# Designing a nanobody against a BrnT family toxin

This site on a bacterial BrnT family toxin posed a problem of mixed chemistry. Aromatic and aliphatic side chains lay among acidic and basic ones, so a binder had to cover greasy surface while finding partners for the charges and backbone groups it would shield from water.

Target sequence: MDDGSFQWDGDKAARNVAVHGITFETARSVFRDPFALEWTDTREAYGEERYVILGMVENRLLYVVYTLRGEAIRIISARGAEPQERRRYHDDNA

Starting nanobody: QVQLVESGGALVQPGGSLRLSCAASGFTIRVFAISWYRQAPGKEREWVAAIRSIGGFTSYEDSVKGRFTISRDDARNTVYLQMNSLKPEDTAVYYCARRDAGEGGSDDYWGQGTQVTVSS

Folding the sequences together gives this model.
């Protein structure tokens, strides 16, 4: 999928639904959370920067990994936040 | 090195206007959202507004809606806060920030602040 602002691999998106129950269409709404926490994923060493955004979509806190491809955001994975991540989000926004 | 530098704070009369700037370096505002916060003397710091380039999203605290406008210039990597119809209760040090929760609970990035004083 590629609409000029967002893109993703269709097979990865399907696997993400199978594993996490989260569509990348839903995950793109994470960027609407003004209180989202964001950082560079420093675990990756393979030639491109990856980013993490931890934010609310509807009533779910999502952990979304993405990268930049030109002007577009490429979504790589999306999952529900783990308990420690939920505590961090709420503590940082208290 | 991530850095945020605020400017534009001044003394103005009630009803006046100011435009604050937040110049970012070490990261792109195209990816990371920027928020404005303010802290009045004797009060806790409060969120004012946020902007995210991805999705073109802006949001505002209720007491500033309709009076303040947040915007960005991606080419200059700078975020602005246009403040109109200023009131004495808007008096505060204004900070821009990037919210970060990296490994080990990394802290947010803050600028040094710029003083806005609204007084007769």

All structures and changes in binding described here were computed, not measured. Residues are numbered sequentially along each chain, without an antibody numbering scheme.

In the starting model, the binder's CDR1 lay against target strand residues including E38, W39 and Y51. CDR2 covered the target's F31 to P34 stretch, helped by framework residue W47, and CDR3 reached target L37, W39 and R88. Each variant was made from the best design so far, called the incumbent.

## CDR3 and the surroundings of target E38

With T28S+E103Y applied, predicted binding was enhanced, and this variant became the incumbent. Binder position 28, in CDR1, made no lasting contact as threonine or serine. In CDR3, E103 had also lacked a steady partner, whereas the tyrosine rested against target W39 and R43 and hydrogen bonded to W39, R43 and Y63. A ring tipped with a hydroxyl suits such a partly polar surface, making Y103 the likelier contributor, although the replacements were not tested separately.

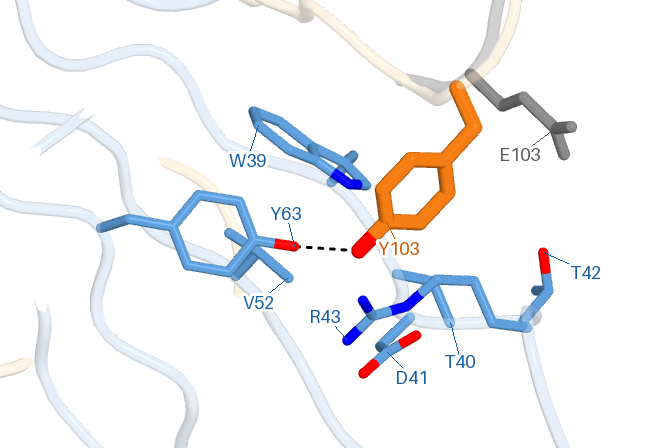
E103Y is shown near target W39, R43 and Y63, with the old side chain gray, the new one orange and target residues blue. Here and below, any dashes link polar atoms that lie close in one sampled model; the description keeps to bonds found in a majority of the models.

R52Y yielded a binder expected to grip the target far less firmly than the incumbent. The CDR2 arginine had formed a salt bridge with target E38, hydrogen bonded to the backbone of target F31 and D33, and leaned on F31. The variant could not be placed reliably. Tyrosine has neither the charge nor the array of hydrogen bond donors, which plausibly explained the loss.

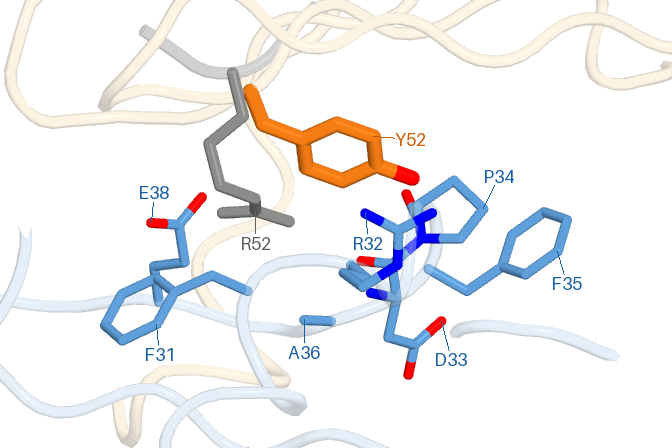
R52Y is laid onto the earlier design's pose beside target F31, D33 and E38.

Relative to the incumbent, F32K+S59Y was predicted to strongly disfavor complex formation. Binder F32 in CDR1 had nestled against target E38, W39 and Y51, and binder S59 in CDR2 against target P34. No dependable complex emerged. Lysine may have been a poor substitute for the ring despite the nearby acid, or tyrosine may have crowded the proline.

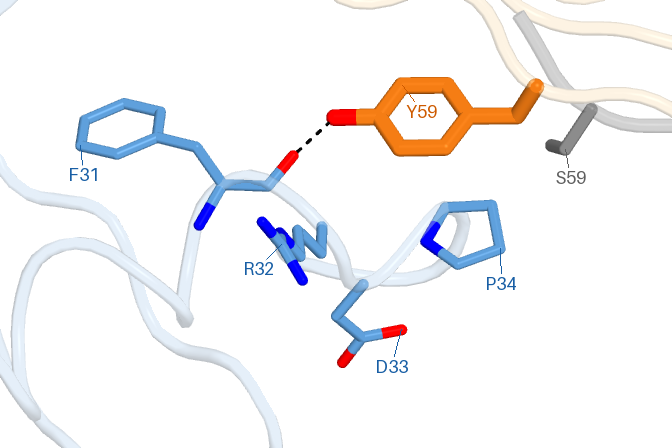
S59Y is shown with target F31, R32, D33 and P34.

The computed outcome for Y103E+D107Y was negative for binding. Returned to glutamate, binder position 103 gave up target W39, R43 and Y63 and only grazed T42. Binder D107 had brushed target R88, while Y107 found no steady partner. Elsewhere in CDR3, backbone hydrogen bonding to target R88 passed from D100 and S106 to A101, and S106 gained a hydrogen bond to target D92. The result fitted a useful role for Y103 without isolating it.

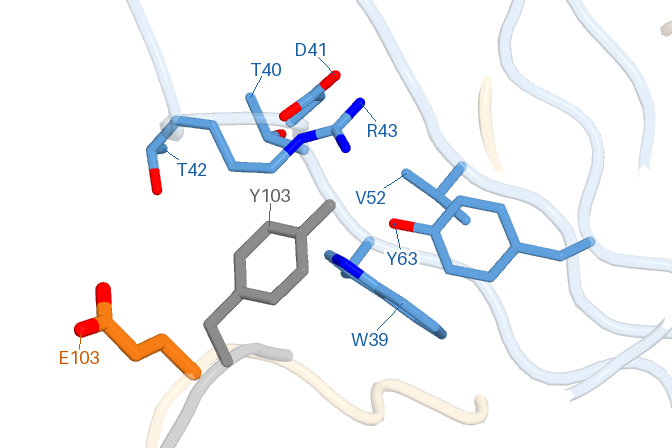
Y103E is shown among target W39, T42, R43 and Y63.

Bearing R52Y+D100H, the binder was predicted to bind much less strongly. The variant lost the arginine that engaged target E38, F31 and D33, and altered the CDR3 residue whose backbone bonded to target R88. Its position on the target was uncertain. Since R52Y alone had been very damaging, little could be learned about the histidine.

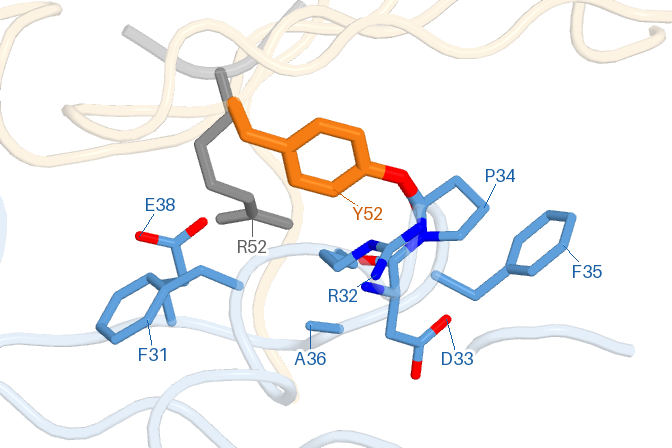
R52Y is shown alongside target F31, D33, P34 and E38.

For F32P+S106T, modelled binding deteriorated sharply. Binder F32 had contacted target E38, W39 and Y51, and binder S106 had made a backbone hydrogen bond to target R88; no trustworthy arrangement replaced these. Proline removes the ring and constrains the backbone, so it seemed the more disruptive change, though threonine could not be cleared.

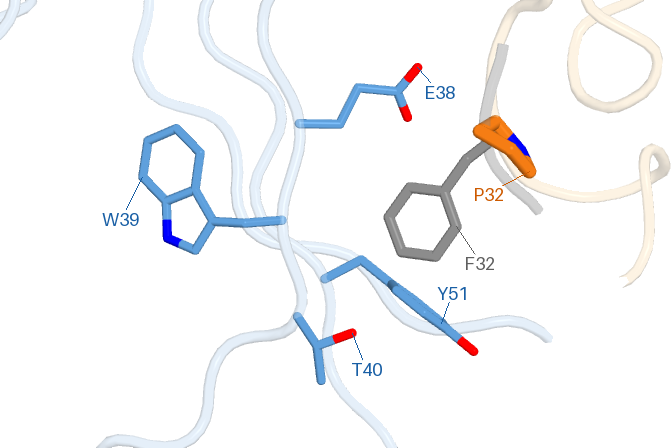
F32P is shown against target E38, W39, T40 and Y51.

## CDR1 and the patch around target Y51

With V31I applied, binding was predicted to strengthen, and the replacement was carried forward. In the incumbent's model, binder V31 had contacted only target Y51. Isoleucine kept that contact and also reached target L68, which valine had touched in the starting model. The extra carbon probably filled this hydrophobic patch better while preserving the branched shape.

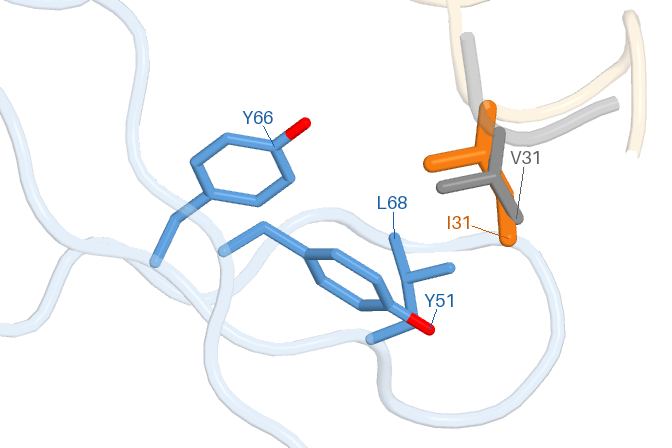
V31I is shown beside target Y51, Y66 and L68.

F32M produced a binder computed to hold the target far less firmly than the new incumbent. The contacts of binder F32 with target E38, W39 and Y51 gave way to an unresolved binding mode. Methionine is hydrophobic and fairly similar in size, so greasiness alone appeared insufficient. A need for a flat, rigid ring would also fit the lysine and proline variants.

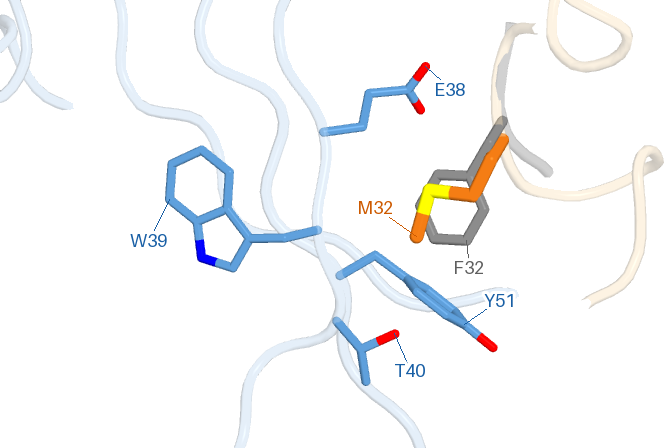
F32M is shown next to target E38, W39 and Y51.

## The target's strands and adjoining loops

Compared with the incumbent, R99D was predicted to make complex formation much less favorable. Binder R99 in CDR3 had paired backbone to backbone with target E38, lain along L37 and hydrogen bonded to the F35 backbone. It also sat near the like charge of target R88, which might have suited an acid, yet the variant had no credible placement. Aspartate may have been too short to reproduce the packing, and its side chain cannot normally donate hydrogen bonds.

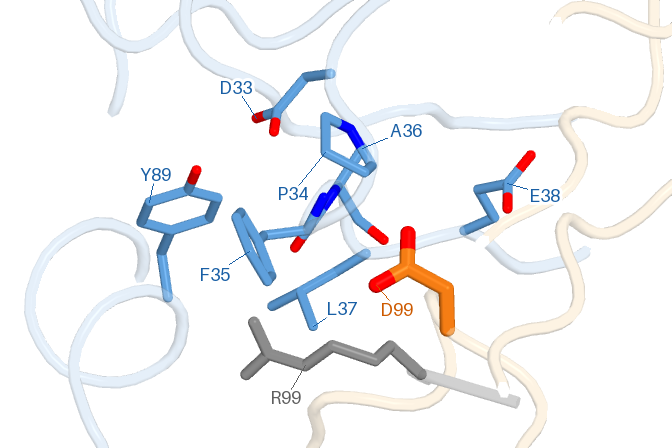
R99D is laid onto the earlier design's pose near target F35, L37 and E38.

The computed effect of I54D on binding was strongly negative. Binder I54 in CDR2 had occupied a hydrophobic cluster of target F31, Y66, L68 and I73. The new contacts could not be established, but burying a carboxylate there would presumably cost hydration with no countercharge in return.

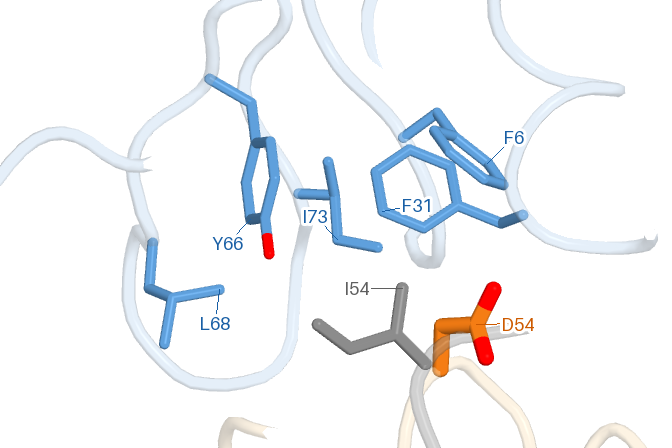
I54D is shown among target F6, F31, Y66, L68 and I73.

Carrying A33S+Y103E, the binder was expected to bind far more weakly. Binder A33 in CDR1 had made a backbone hydrogen bond to target E38, and in this incumbent's model Y103 simply rested on target R43. The variant gave no reliable structure. Serine could in principle keep a backbone bond, so the contacts did not explain the size of the loss; the added hydroxyl, the missing ring or both may have mattered.

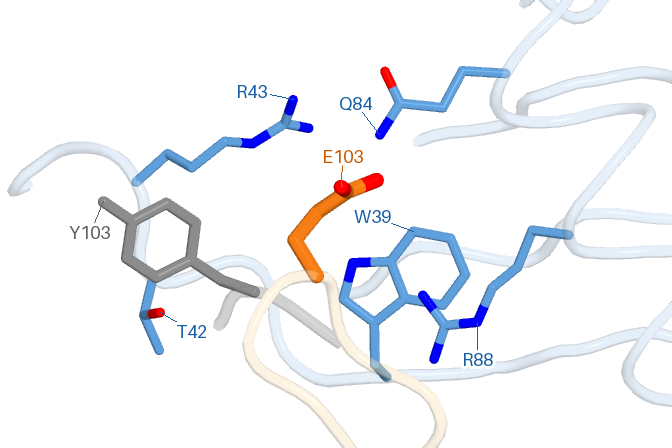
Y103E is shown with target W39, T42, R43 and R88.

For R52K+Y103D, predicted binding fell steeply. Binder K52 retained the salt bridge to target E38 and the contact with F31, but lost arginine's hydrogen bonds to the backbone of target F31 and D33. Binder D103 only skimmed target W39 and R43, where tyrosine had pressed against R43. Positive charge at position 52 was therefore not enough to rescue this pair, though the blame could not be apportioned.

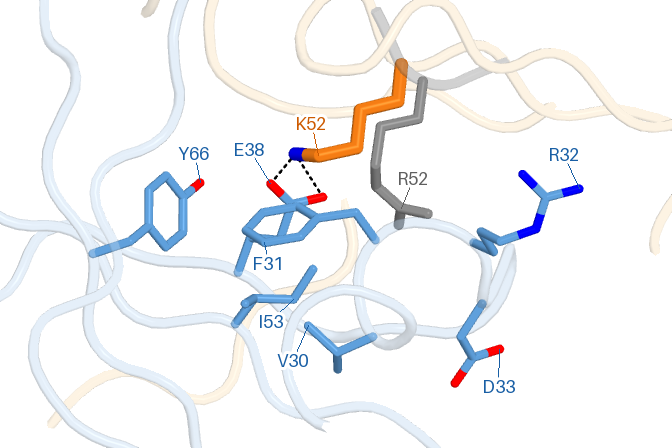
R52K is shown near target F31, D33, E38 and I53.

With R99T applied, modelled binding was greatly reduced. Binder R99 had engaged target F35, L37 and E38, and the threonine variant could not be positioned with confidence. Because a neutral residue also fared badly, negative charge was unlikely to be the whole explanation for R99D. Both results suggested a need for arginine's reach and hydrogen bonding.

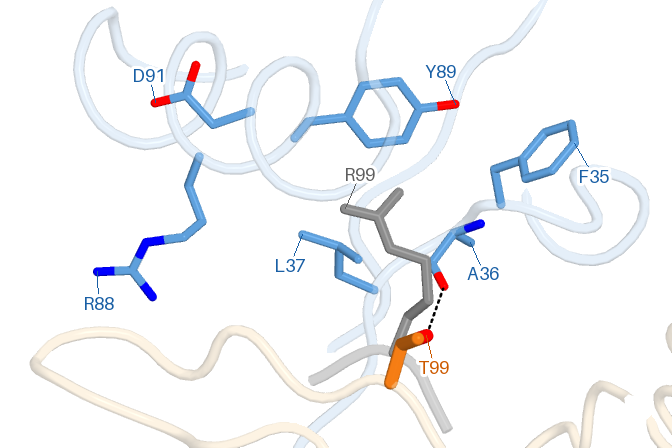
R99T is shown beside target F35, L37, R88 and Y89.

## CDR2 and the surface around target F31 and P34

A50V+R52Y gave a binder predicted to grip much less firmly than the incumbent. Binder A50 had sat against target P34, close to the network that binder R52 made with target F31, D33 and E38. No convincing complex was obtained. The tyrosine could have accounted for the result by itself, leaving the tolerance for valine unknown.

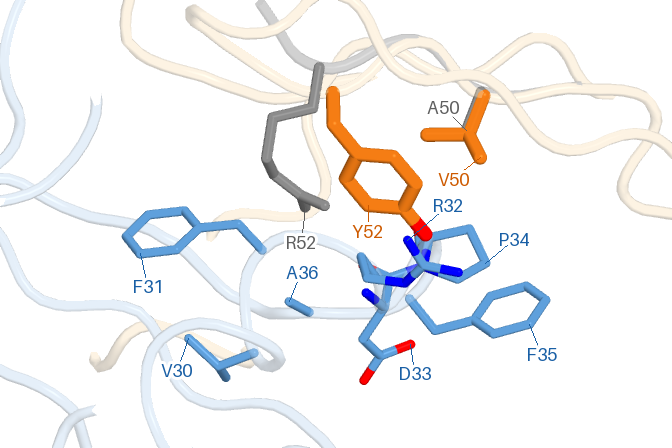
A50V+R52Y is laid onto the earlier design's pose by target F31, D33 and P34.

Relative to the incumbent, F57W was computed to disfavor complex formation heavily. Binder F57 had lain across target R32 and P34. Tryptophan kept R32 but exchanged P34 for target F31, and binder D100 lost its backbone hydrogen bond to target R88. The larger ring may have fitted poorly over the proline and disturbed the wider interface.

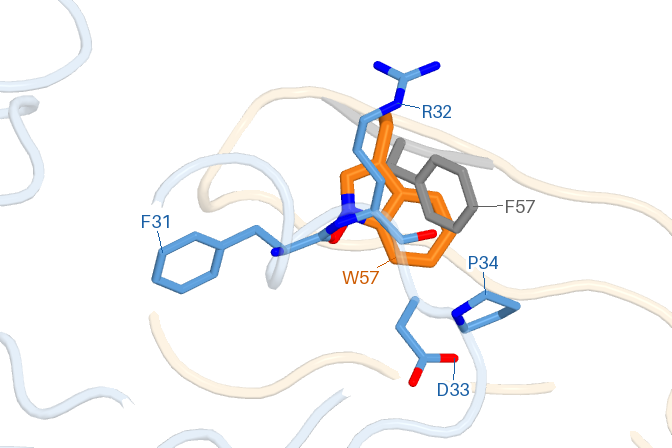
F57W is shown against target F31, R32, D33 and P34.

The computed outcome for G55V was positive for binding, and the variant displaced the incumbent. Binder G55 had made no persistent contact, whereas valine reached target F6 and F31. Its neighbor I54 relinquished target F31 and Y66, so the hydrophobic contacts were partly redistributed. A compact nonpolar side chain probably covered these rings well enough to outweigh that loss.

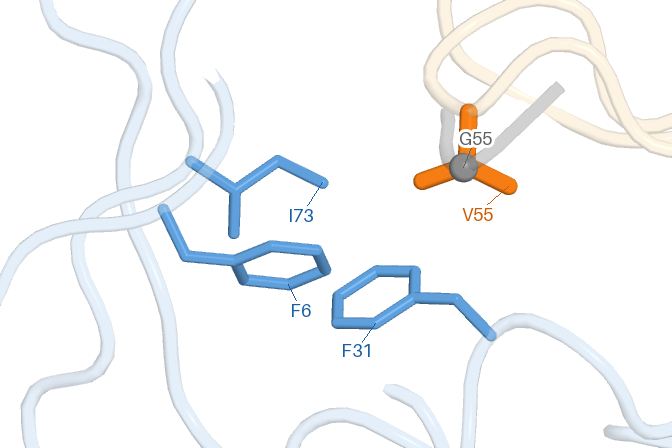
G55V is shown next to target F6, F31 and I73.

## The whole interface

The best design was T28S+V31I+G55V+E103Y. It was predicted to bind far better than the starting nanobody, and its interface was modelled with confidence.

Final sequence: QVQLVESGGALVQPGGSLRLSCAASGFSIRIFAISWYRQAPGKEREWVAAIRSIVGFTSYEDSVKGRFTISRDDARNTVYLQMNSLKPEDTAVYYCARRDAGYGGSDDYWGQGTQVTVSS

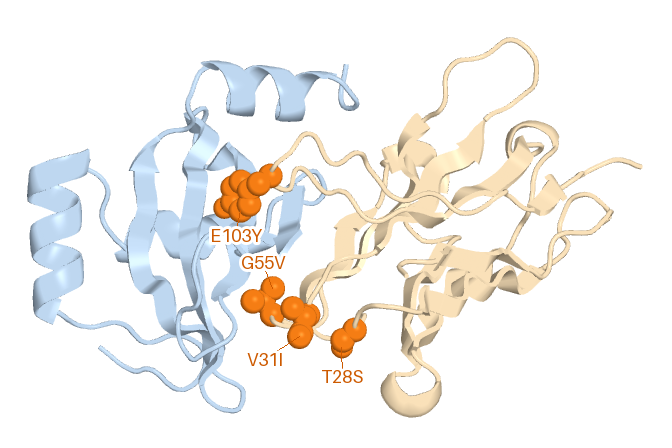
The final complex is shown with the target pale blue, the binder pale orange and the side chains that differ from the start as orange spheres.

The predictions favored a core built around target E38. Binder R52 supplied a salt bridge to it while bonding to the nearby target backbone, F32 set an aromatic ring beside it, and A33 and R99 held it through their backbones. Arginine was preferred to the shorter residues tried at binder position 99, despite its proximity to target R88.

Around that core, the models favored closely fitted nonpolar side chains on the binder: isoleucine at 31 for target Y51 and L68, isoleucine at 54 for target L68 and I73, valine at 55 for target F6 and F31, and phenylalanine at 57 for target R32 and P34. Tyrosine at binder position 103 appeared to suit target W39, R43 and Y63, although it was never tested alone, and S28 had no demonstrated role.

The clearest things to avoid in the binder were tyrosine at 52, loss of the ring at 32, short side chains at 99, an acid at 54 and tryptophan at 57. Lysine at 52 and acids at 103 were suspect on the weaker evidence of paired replacements. Overall, the predictions favored keeping the arginine and aromatic core intact and adding well-sized packing at its edges.